Minibinder mutations at a surface of Cas8b1/Cst1

The site considered here, on the type I-B CRISPR-associated protein Cas8b1/Cst1 from a Gammaproteobacteria bacterium, poses a problem of mixed chemistry. Much of it consists of loops, where charged and polar side chains lie beside hydrophobic ones. A partner must cover nonpolar surface while compensating the polar groups it takes out of water. All structures and binding effects described here come from a model, without experimental measurement.

Target sequence: MKEKYEGSCHCGKVRFEAELDPADALVCDCSICTKKGVVIGRLDEEDFTLLTPLEELTLYQFNKRIAKHYFCPVCGIHTFNRPRSAPERWVVNLRCLAGIDLAAIEPQQIHGSQLD

Starting 87-residue binder: GPYYNEENEEENELFFEMARDAMTEYFIQQGMEPANARFYAEEVARSPDMREFARRNRGRPPSVEFVADFIEEELGGNLSDLQDYVV

The two are predicted to dock like this:
């Protein structure tokens, strides 16, 4: 069942709102995800609201530079992505969501390392 | 048969289910583990990229050949780019 969450980086500069079901969480063993330490939440376009101007975040892209990975420019926390399947989706770092109980979640493991 | 149809979205559900299944088979043929192949096929087959490709290729069934052409055209045949749909 979808629940509403407030999200932020550590220092508070990046703020957003996300509506998602924590049971849909993913973790991936590919190199970018392991280095981020991210727990992935996928959202429909209408379920994500960014409260900080997007241009203020640090952007990282690699490969064909279509997917966009966004980080707080001050504290460096990875907050969310704009995946290749945009505009229909956002991807958020669930570790940024206030009040979410990640210890109660068993994320689906995906093996993106097979693609490295 | 199940061809992409701009005027009937309910028929397109079957089209994308068949495209997902064909893509799963294609990824397995490329050496991907079956559960992993199924996961990425689900993400890619329903993506805006696939919808646009299907629209441009109206009249083609969602065969393994169809999805292989999608991978070549959209990803340059490089499966490492599948990560961009998920992460």
């Amino acid at each position: 069942m979808k629940e509403k969450y407030e999200g932020s980086c550590h220092c508070g500069k990046v703020r957003f709102e996300a509506e998602l079901d924590p049971a849909d969480a993913l973790v991936c063993d590919c190199s970018i995800c392991t280095k981020k330490g991210v727990v992935i939440g996928r959202l429909d376009e209408e379920d994500f609201t960014l409260l900080t101007p997007l241009e203020e975040l640090t952007l990282y892209q690699f490969n064909k530079r279509i997917a966009k990975h966004y980080f707080c420019p001050v504290c460096g926390i990875h907050t969310f992505n704009r995946p290749r399947s945009a505009p229909e989706r956002w991807v958020v770092n669930l570790r940024c969501l206030a009040g979410i109980d990640l210890a109660a979640i068993e994320p689906q493991q995906i093996h993106g390392s097979q693609l490295d | 048969g199940p061809y992409y149809n701009e005027e009937n979205e309910e028929e397109n559900e079957l089209f994308f289910e068949m495209a997902r299944d064909a893509m799963t088979e294609y990824f397995i043929q490329q050496g991907m583990e079956p559960a992993n192949a199924r996961f990425y096929a689900e993400e890619v087959a329903r993506s805006p990229d696939m919808r646009e490709f299907a629209r441009r290729n109206r009249g083609r069934p969602p065969s393994v050949e169809f999805v292989a052409d999608f991978i070549e055209e959209e990803l340059g045949g490089n499966l490492s780019d599948l990560q961009d749909y998920v992460v």

Each step mutates the template, meaning the best binder so far. Mutated residues belong to the binder, and the partners named for them belong to the target.

1. Glu33→Asp + Gln83→Leu + Asp84→Glu alters a loop and helix 5. Glu33 touches target Gln114, Gln83 meets Cys30, Gly112 and Leu115, and Asp84 lies against Ala67 and Arg84. Predicted binding is stronger, and this becomes the template. Asp33 keeps a backbone hydrogen bond, and Leu83 keeps its neighbours. Glu84 now hydrogen-bonds to the target backbone at Lys64, Ile66 and Ala67, so its extra reach plausibly contributes, although no mutation is isolated.

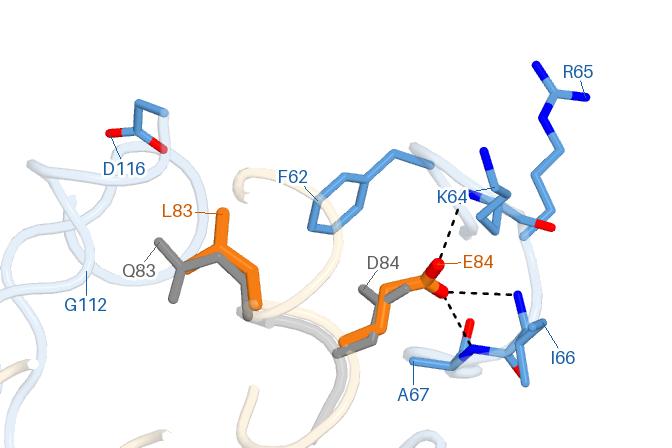
Asp84→Glu and Gln83→Leu near target Lys64, Ala67 and Gly112, with old side chains gray, new ones orange and target residues blue. Each close-up shows one of several predicted models, with close polar atoms joined by dashes; a bond that most other predictions lack is treated as absent in the text.

2. Asp33→Asn + Glu84→Met + Val87→Ile changes residues that contact target Gln114, the Lys64 loop, and Cys28 and Cys33, respectively. The combination is predicted to be severely damaging. No reliable pose emerges. Methionine cannot reproduce the carboxylate's hydrogen bonds, which is one possible cause.

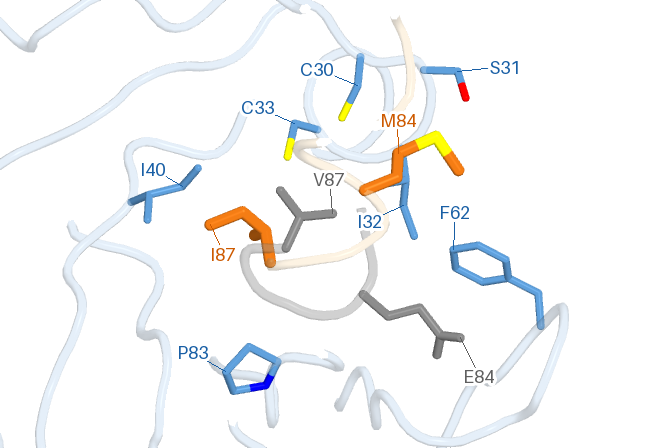
Val87→Ile and Glu84→Met with target Cys30, Cys33 and Phe62.

3. Phe39→Ile + Leu83→Phe + Glu84→His replaces the side chains against target Leu26 and Ile110, against Cys30 and Leu115, and along the Lys64 loop. Predicted binding is far weaker. The binder cannot be placed with confidence, so poorer hydrophobic fit and loss of the carboxylate both remain conjectures.

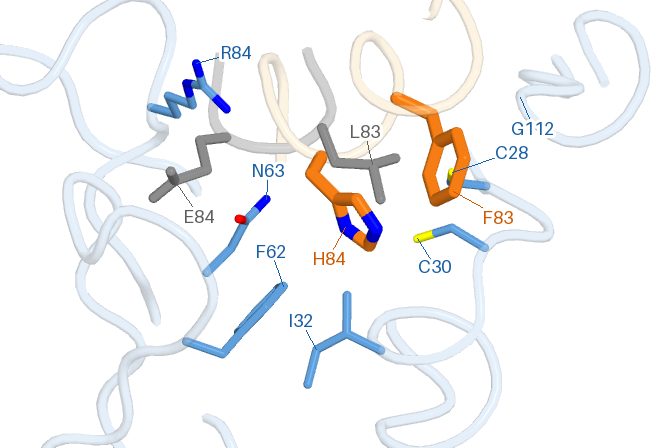
Glu84→His and Leu83→Phe beside target Cys30, Asn63 and Arg84.

4. In Met32→Gln + Tyr85→Val, the methionine only grazes target Gln114 and Leu115, while the tyrosine rests on Arg84 and hydrogen-bonds to it. The model predicts much weaker binding. The arrangement is uncertain, but valine's lack of a polar group for the arginine may matter.

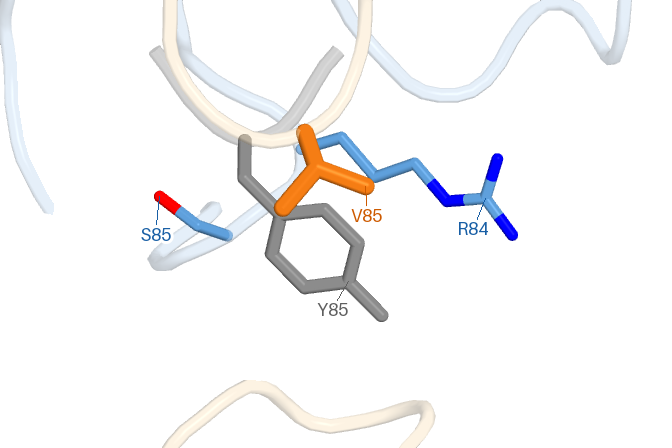
Tyr85→Val near target Arg84 and Ser85.

5. Ala35→Glu + Tyr85→Asp pairs a loop position lacking steady target contact with that same partner of target Arg84. This is predicted to be advantageous, and both mutations enter the template. The binder shifts, and Asp85 touches Phe62 and forms a salt bridge and a backbone hydrogen bond with Arg84. Charge pairing may help in this pose, while Glu35 still has no steady partner.

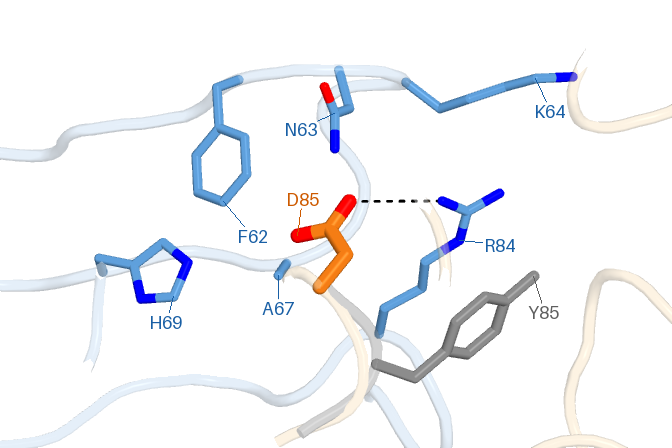
Tyr85→Asp with target Phe62 and Arg84, the old binder laid onto the new pose.

6. Asn36→Phe + Tyr40→Trp enlarges two residues of helix 2. Asn36 hydrogen-bonds to target Gln114 and the His111 backbone, and Tyr40 covers Ile110 to Gly112, bonding to the glycine backbone. Predicted binding weakens greatly. Phe36 touches only His111, Trp40 adds Cys28, and binder Asp33 leaves Gln114. The new packing apparently fails to repay the lost hydrogen bonds here.

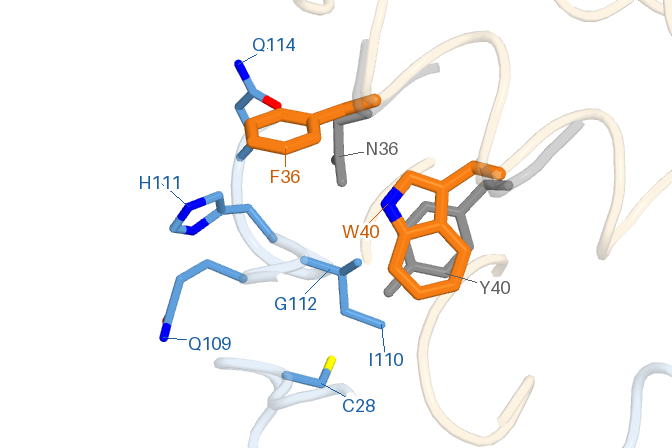
Tyr40→Trp and Asn36→Phe with target Cys28, Ile110, His111 and Gln114.

7. Phe16→Tyr + Asn36→Phe combines a helix 1 position that has no lasting target contact with the asparagine bonded to target His111 and Gln114. The pair is predicted to be very damaging. No dependable complex is obtained, and suspicion falls on losing the asparagine's hydrogen bonds in this template.

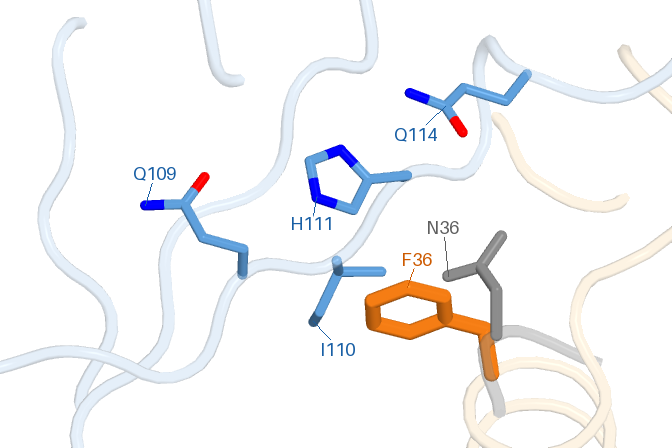
Asn36→Phe beside target Ile110, His111 and Gln114.

8. Asn36→Phe + Glu43→Gln + Asp85→Tyr again replaces that asparagine, together with the acids paired with target Arg42 and Arg84. Weaker binding is predicted. In a shifted pose, Phe36 meets Ile110, His111 and Gln114, Gln43 hydrogen-bonds to Arg42, and Tyr85 engages Arg84 and Ser85. Giving up the salt bridges may outweigh these contacts.

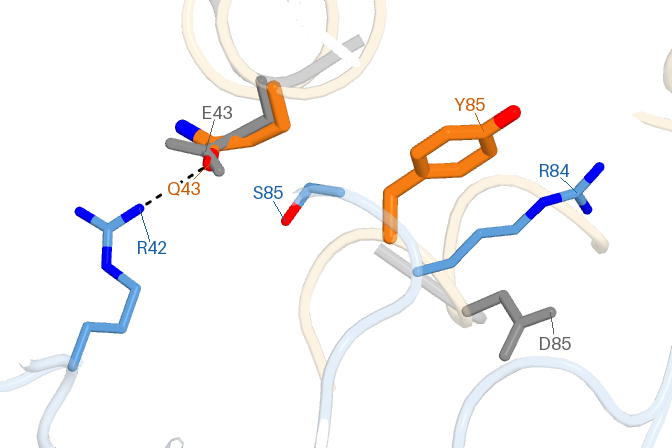
Asp85→Tyr and Glu43→Gln with target Arg42, Arg84 and Ser85, the old binder laid onto the new pose.

9. Asn36→Phe + Tyr40→Trp + Asp85→Tyr changes the residues at target His111 and Gln114, at Ile110 to Gly112, and at Phe62 and Arg84. Predicted binding is stronger, and all three are carried forward. As the pose shifts, Phe36 spreads across Gln109 to His111, Trp40 touches Leu115 and hydrogen-bonds to the Ile110 backbone, and Tyr85 bonds to Arg84 and Ser85. Only Tyr85 separates this variant from that of step 6, suggesting that it permits a pose suited to the two aromatic rings.

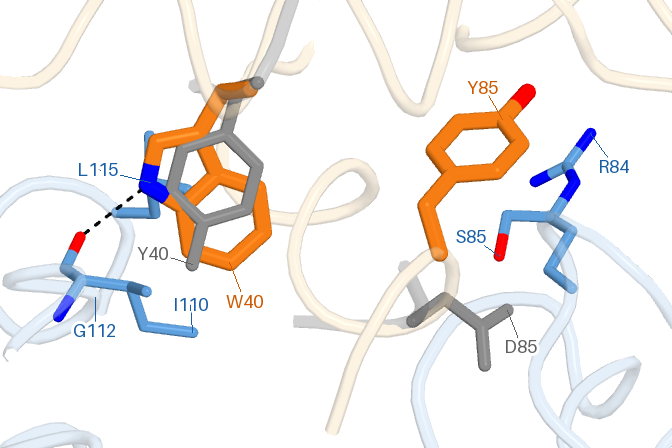
Asp85→Tyr and Tyr40→Trp with target Arg84, Ser85, Ile110 and Leu115, the old binder laid onto the new pose.

10. Pro48→Asp + Asp49→Lys acts on helix 3, where the proline touches target Pro87 and the aspartate forms a salt bridge with Arg84. A large loss of binding is predicted. The model settles on no convincing pose. Lysine could repel the arginine, though removing the proline may also count.

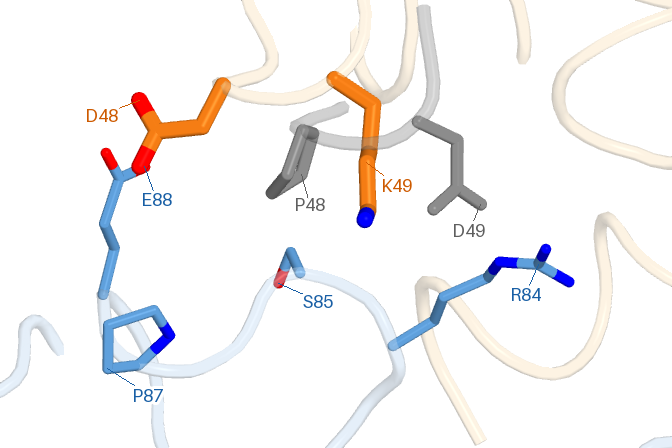
Pro48→Asp and Asp49→Lys near target Arg84, Pro87 and Glu88.

11. Ser47→Arg + Ser80→Ala replaces one serine lying against target Ser85 and another whose backbone bonds to Asn63. These mutations are predicted to be highly damaging. The binder's position is unresolved, but a bulky cation near target Arg84 is a plausible liability.

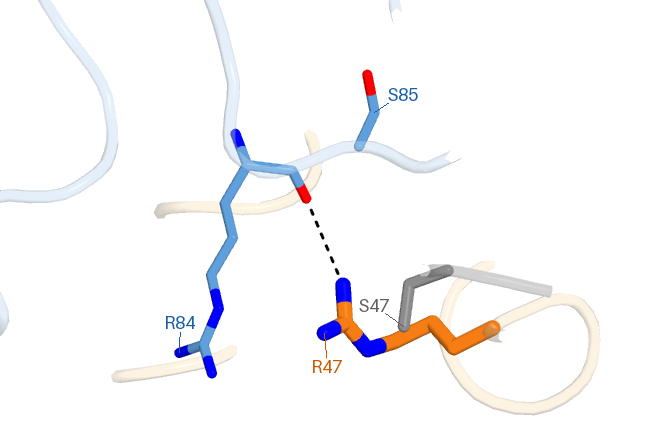
Ser47→Arg beside target Arg84 and Ser85.

12. Trp40→Tyr + Glu84→Asp shrinks the residues bonded to the target backbone at Ile110 and from Lys64 to Ala67. Predicted binding becomes much weaker. Tyr40 touches only Leu115, while Asp84 retains Ala67 and Arg84 but loses the hydrogen bonds along the loop. Both side chains seem too short here, though their effects cannot be separated.

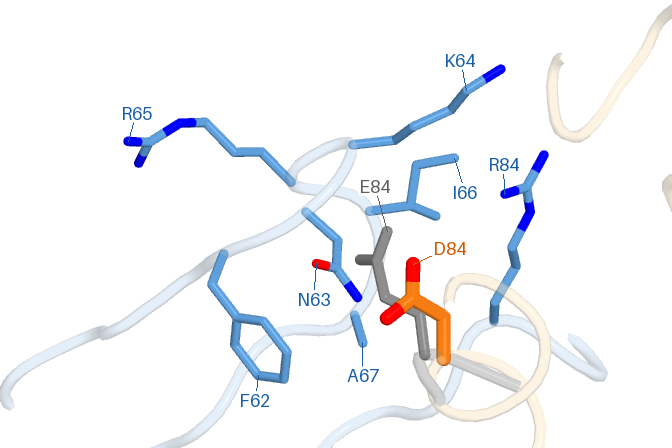
Glu84→Asp with the target segment from Phe62 to Ala67, and Arg84.

13. Asp81→Tyr + Tyr85→Glu concerns an aspartate that bonds to target Asn63 and pairs with Lys64, and the tyrosine against Arg84 and Ser85. The exchange is predicted to be severely damaging. No trustworthy pose results. Loss of the lysine's salt bridge, or of the ring that helped in step 9, could be responsible.

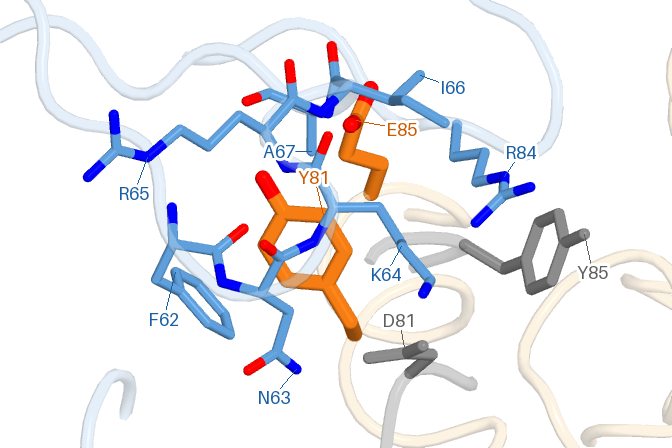
Tyr85→Glu and Asp81→Tyr near target Asn63, Lys64 and Arg84, the variant laid onto the earlier design's pose.

14. Phe39→Met + Leu82→Met substitutes flexible chains for the residues resting on target Leu26 and Ile110, and on Leu115. Far weaker binding is predicted. The binder moves, Met39 merely brushes Arg42, Met82 has no steady contact, and binder Phe36 leaves Gln109 and Ile110. Shape probably matters here as well as hydrophobicity.

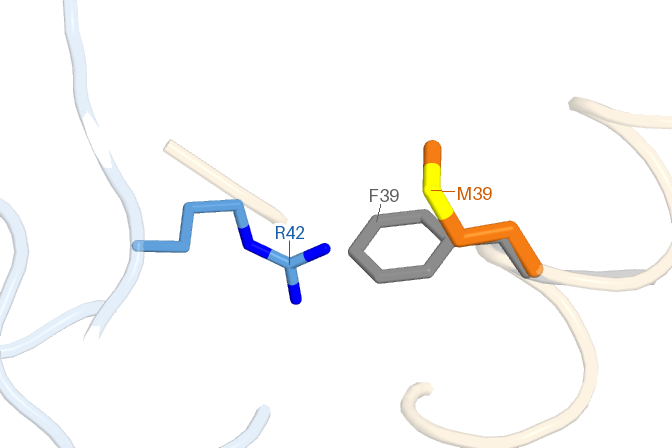
Phe39→Met with target Arg42, the old binder laid onto the new pose.

15. Phe16→Tyr + Val86→Ala changes the helix 1 residue without a steady target partner and a valine touching target Ile110. The pair is predicted to be advantageous and joins the template. Tyr16 stays out of steady contact, and Ala86 only skims Ile40. Elsewhere, binder Glu84 gains a salt bridge with Arg84, and Glu43 settles against Ser85. The mutated residues' own contacts do not explain the gain.

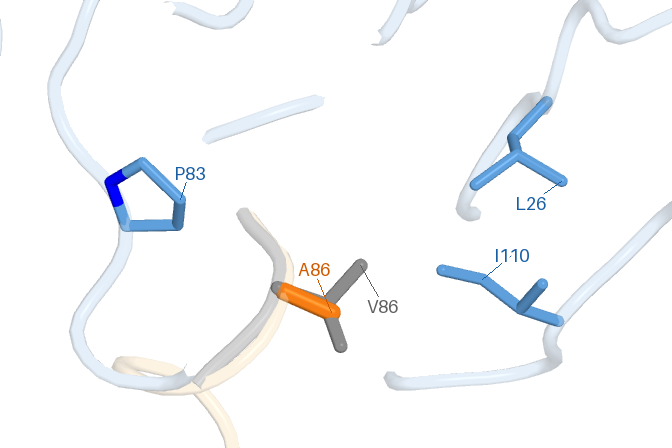
Val86→Ala near target Leu26, Pro83 and Ile110.

16. Phe36→Asn + Pro48→Ala + Glu84→Asp alters contacts with target Gln109 to His111, with Pro87, and with the Lys64 loop and Arg84. Predicted binding is much weaker. Asn36 bonds to His111 and Gln114, and Ala48 to the Ser85 backbone. However, Asp84 loses the salt bridge and the bonds to the loop backbone, and binder Trp40 leaves Ile110. The resemblance to step 12 again suggests that position 84 needs glutamate's length.

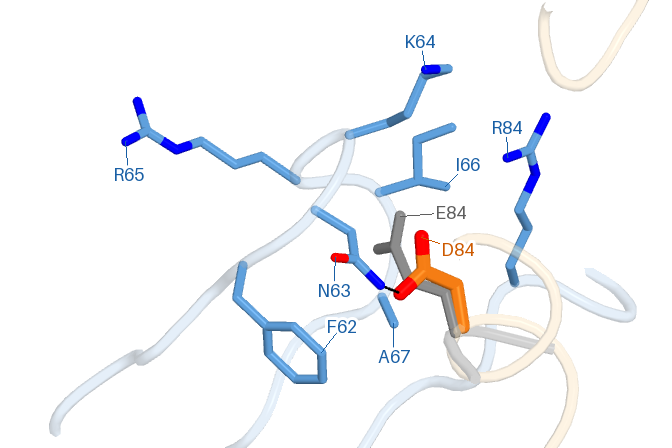
Glu84→Asp beside target Asn63, Lys64, Ala67 and Arg84.

The best design overall is the template from step 15, which has a confidently modelled interface and far stronger predicted binding than the start. It carries Phe16→Tyr + Glu33→Asp + Ala35→Glu + Asn36→Phe + Tyr40→Trp + Gln83→Leu + Asp84→Glu + Val86→Ala.

Final binder: GPYYNEENEEENELFYEMARDAMTEYFIQQGMDPEFARFWAEEVARSPDMREFARRNRGRPPSVEFVADFIEEELGGNLSDLLEYAV

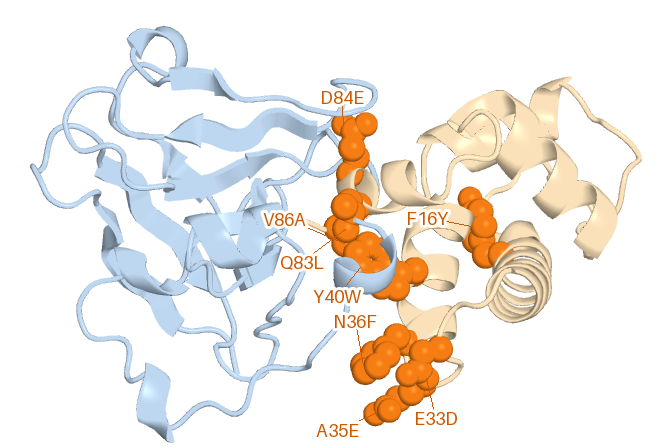
The whole final complex, with the target pale blue, the binder pale orange and side chains that differ from the start as orange spheres.

The predictions favor a binder that engages this target chiefly through helices 2 and 5. In helix 2, aromatic Phe36, Phe39 and Trp40 cover target Leu26 and the stretch around Ile110. In helix 5, aliphatic Leu82 and Leu83 meet target Leu115, and Glu84 supplies a carboxylate long enough to reach the Lys64 loop backbone. Binder Tyr85 lies against target Arg84 and Ser85 and appears necessary for the Phe36 and Trp40 pair to pay off. Acids at binder positions 43, 49 and 81 complement target Arg42, Arg84 and Lys64, while alanine suffices at 86.

Although most rest on combined mutations, the predictions argue against shortening or neutralizing binder Glu84, placing cations near target Arg84, or exchanging the fitted hydrophobic residues at 39, 82 and 83 for other shapes. They favor choosing positions 36, 40 and 85 together.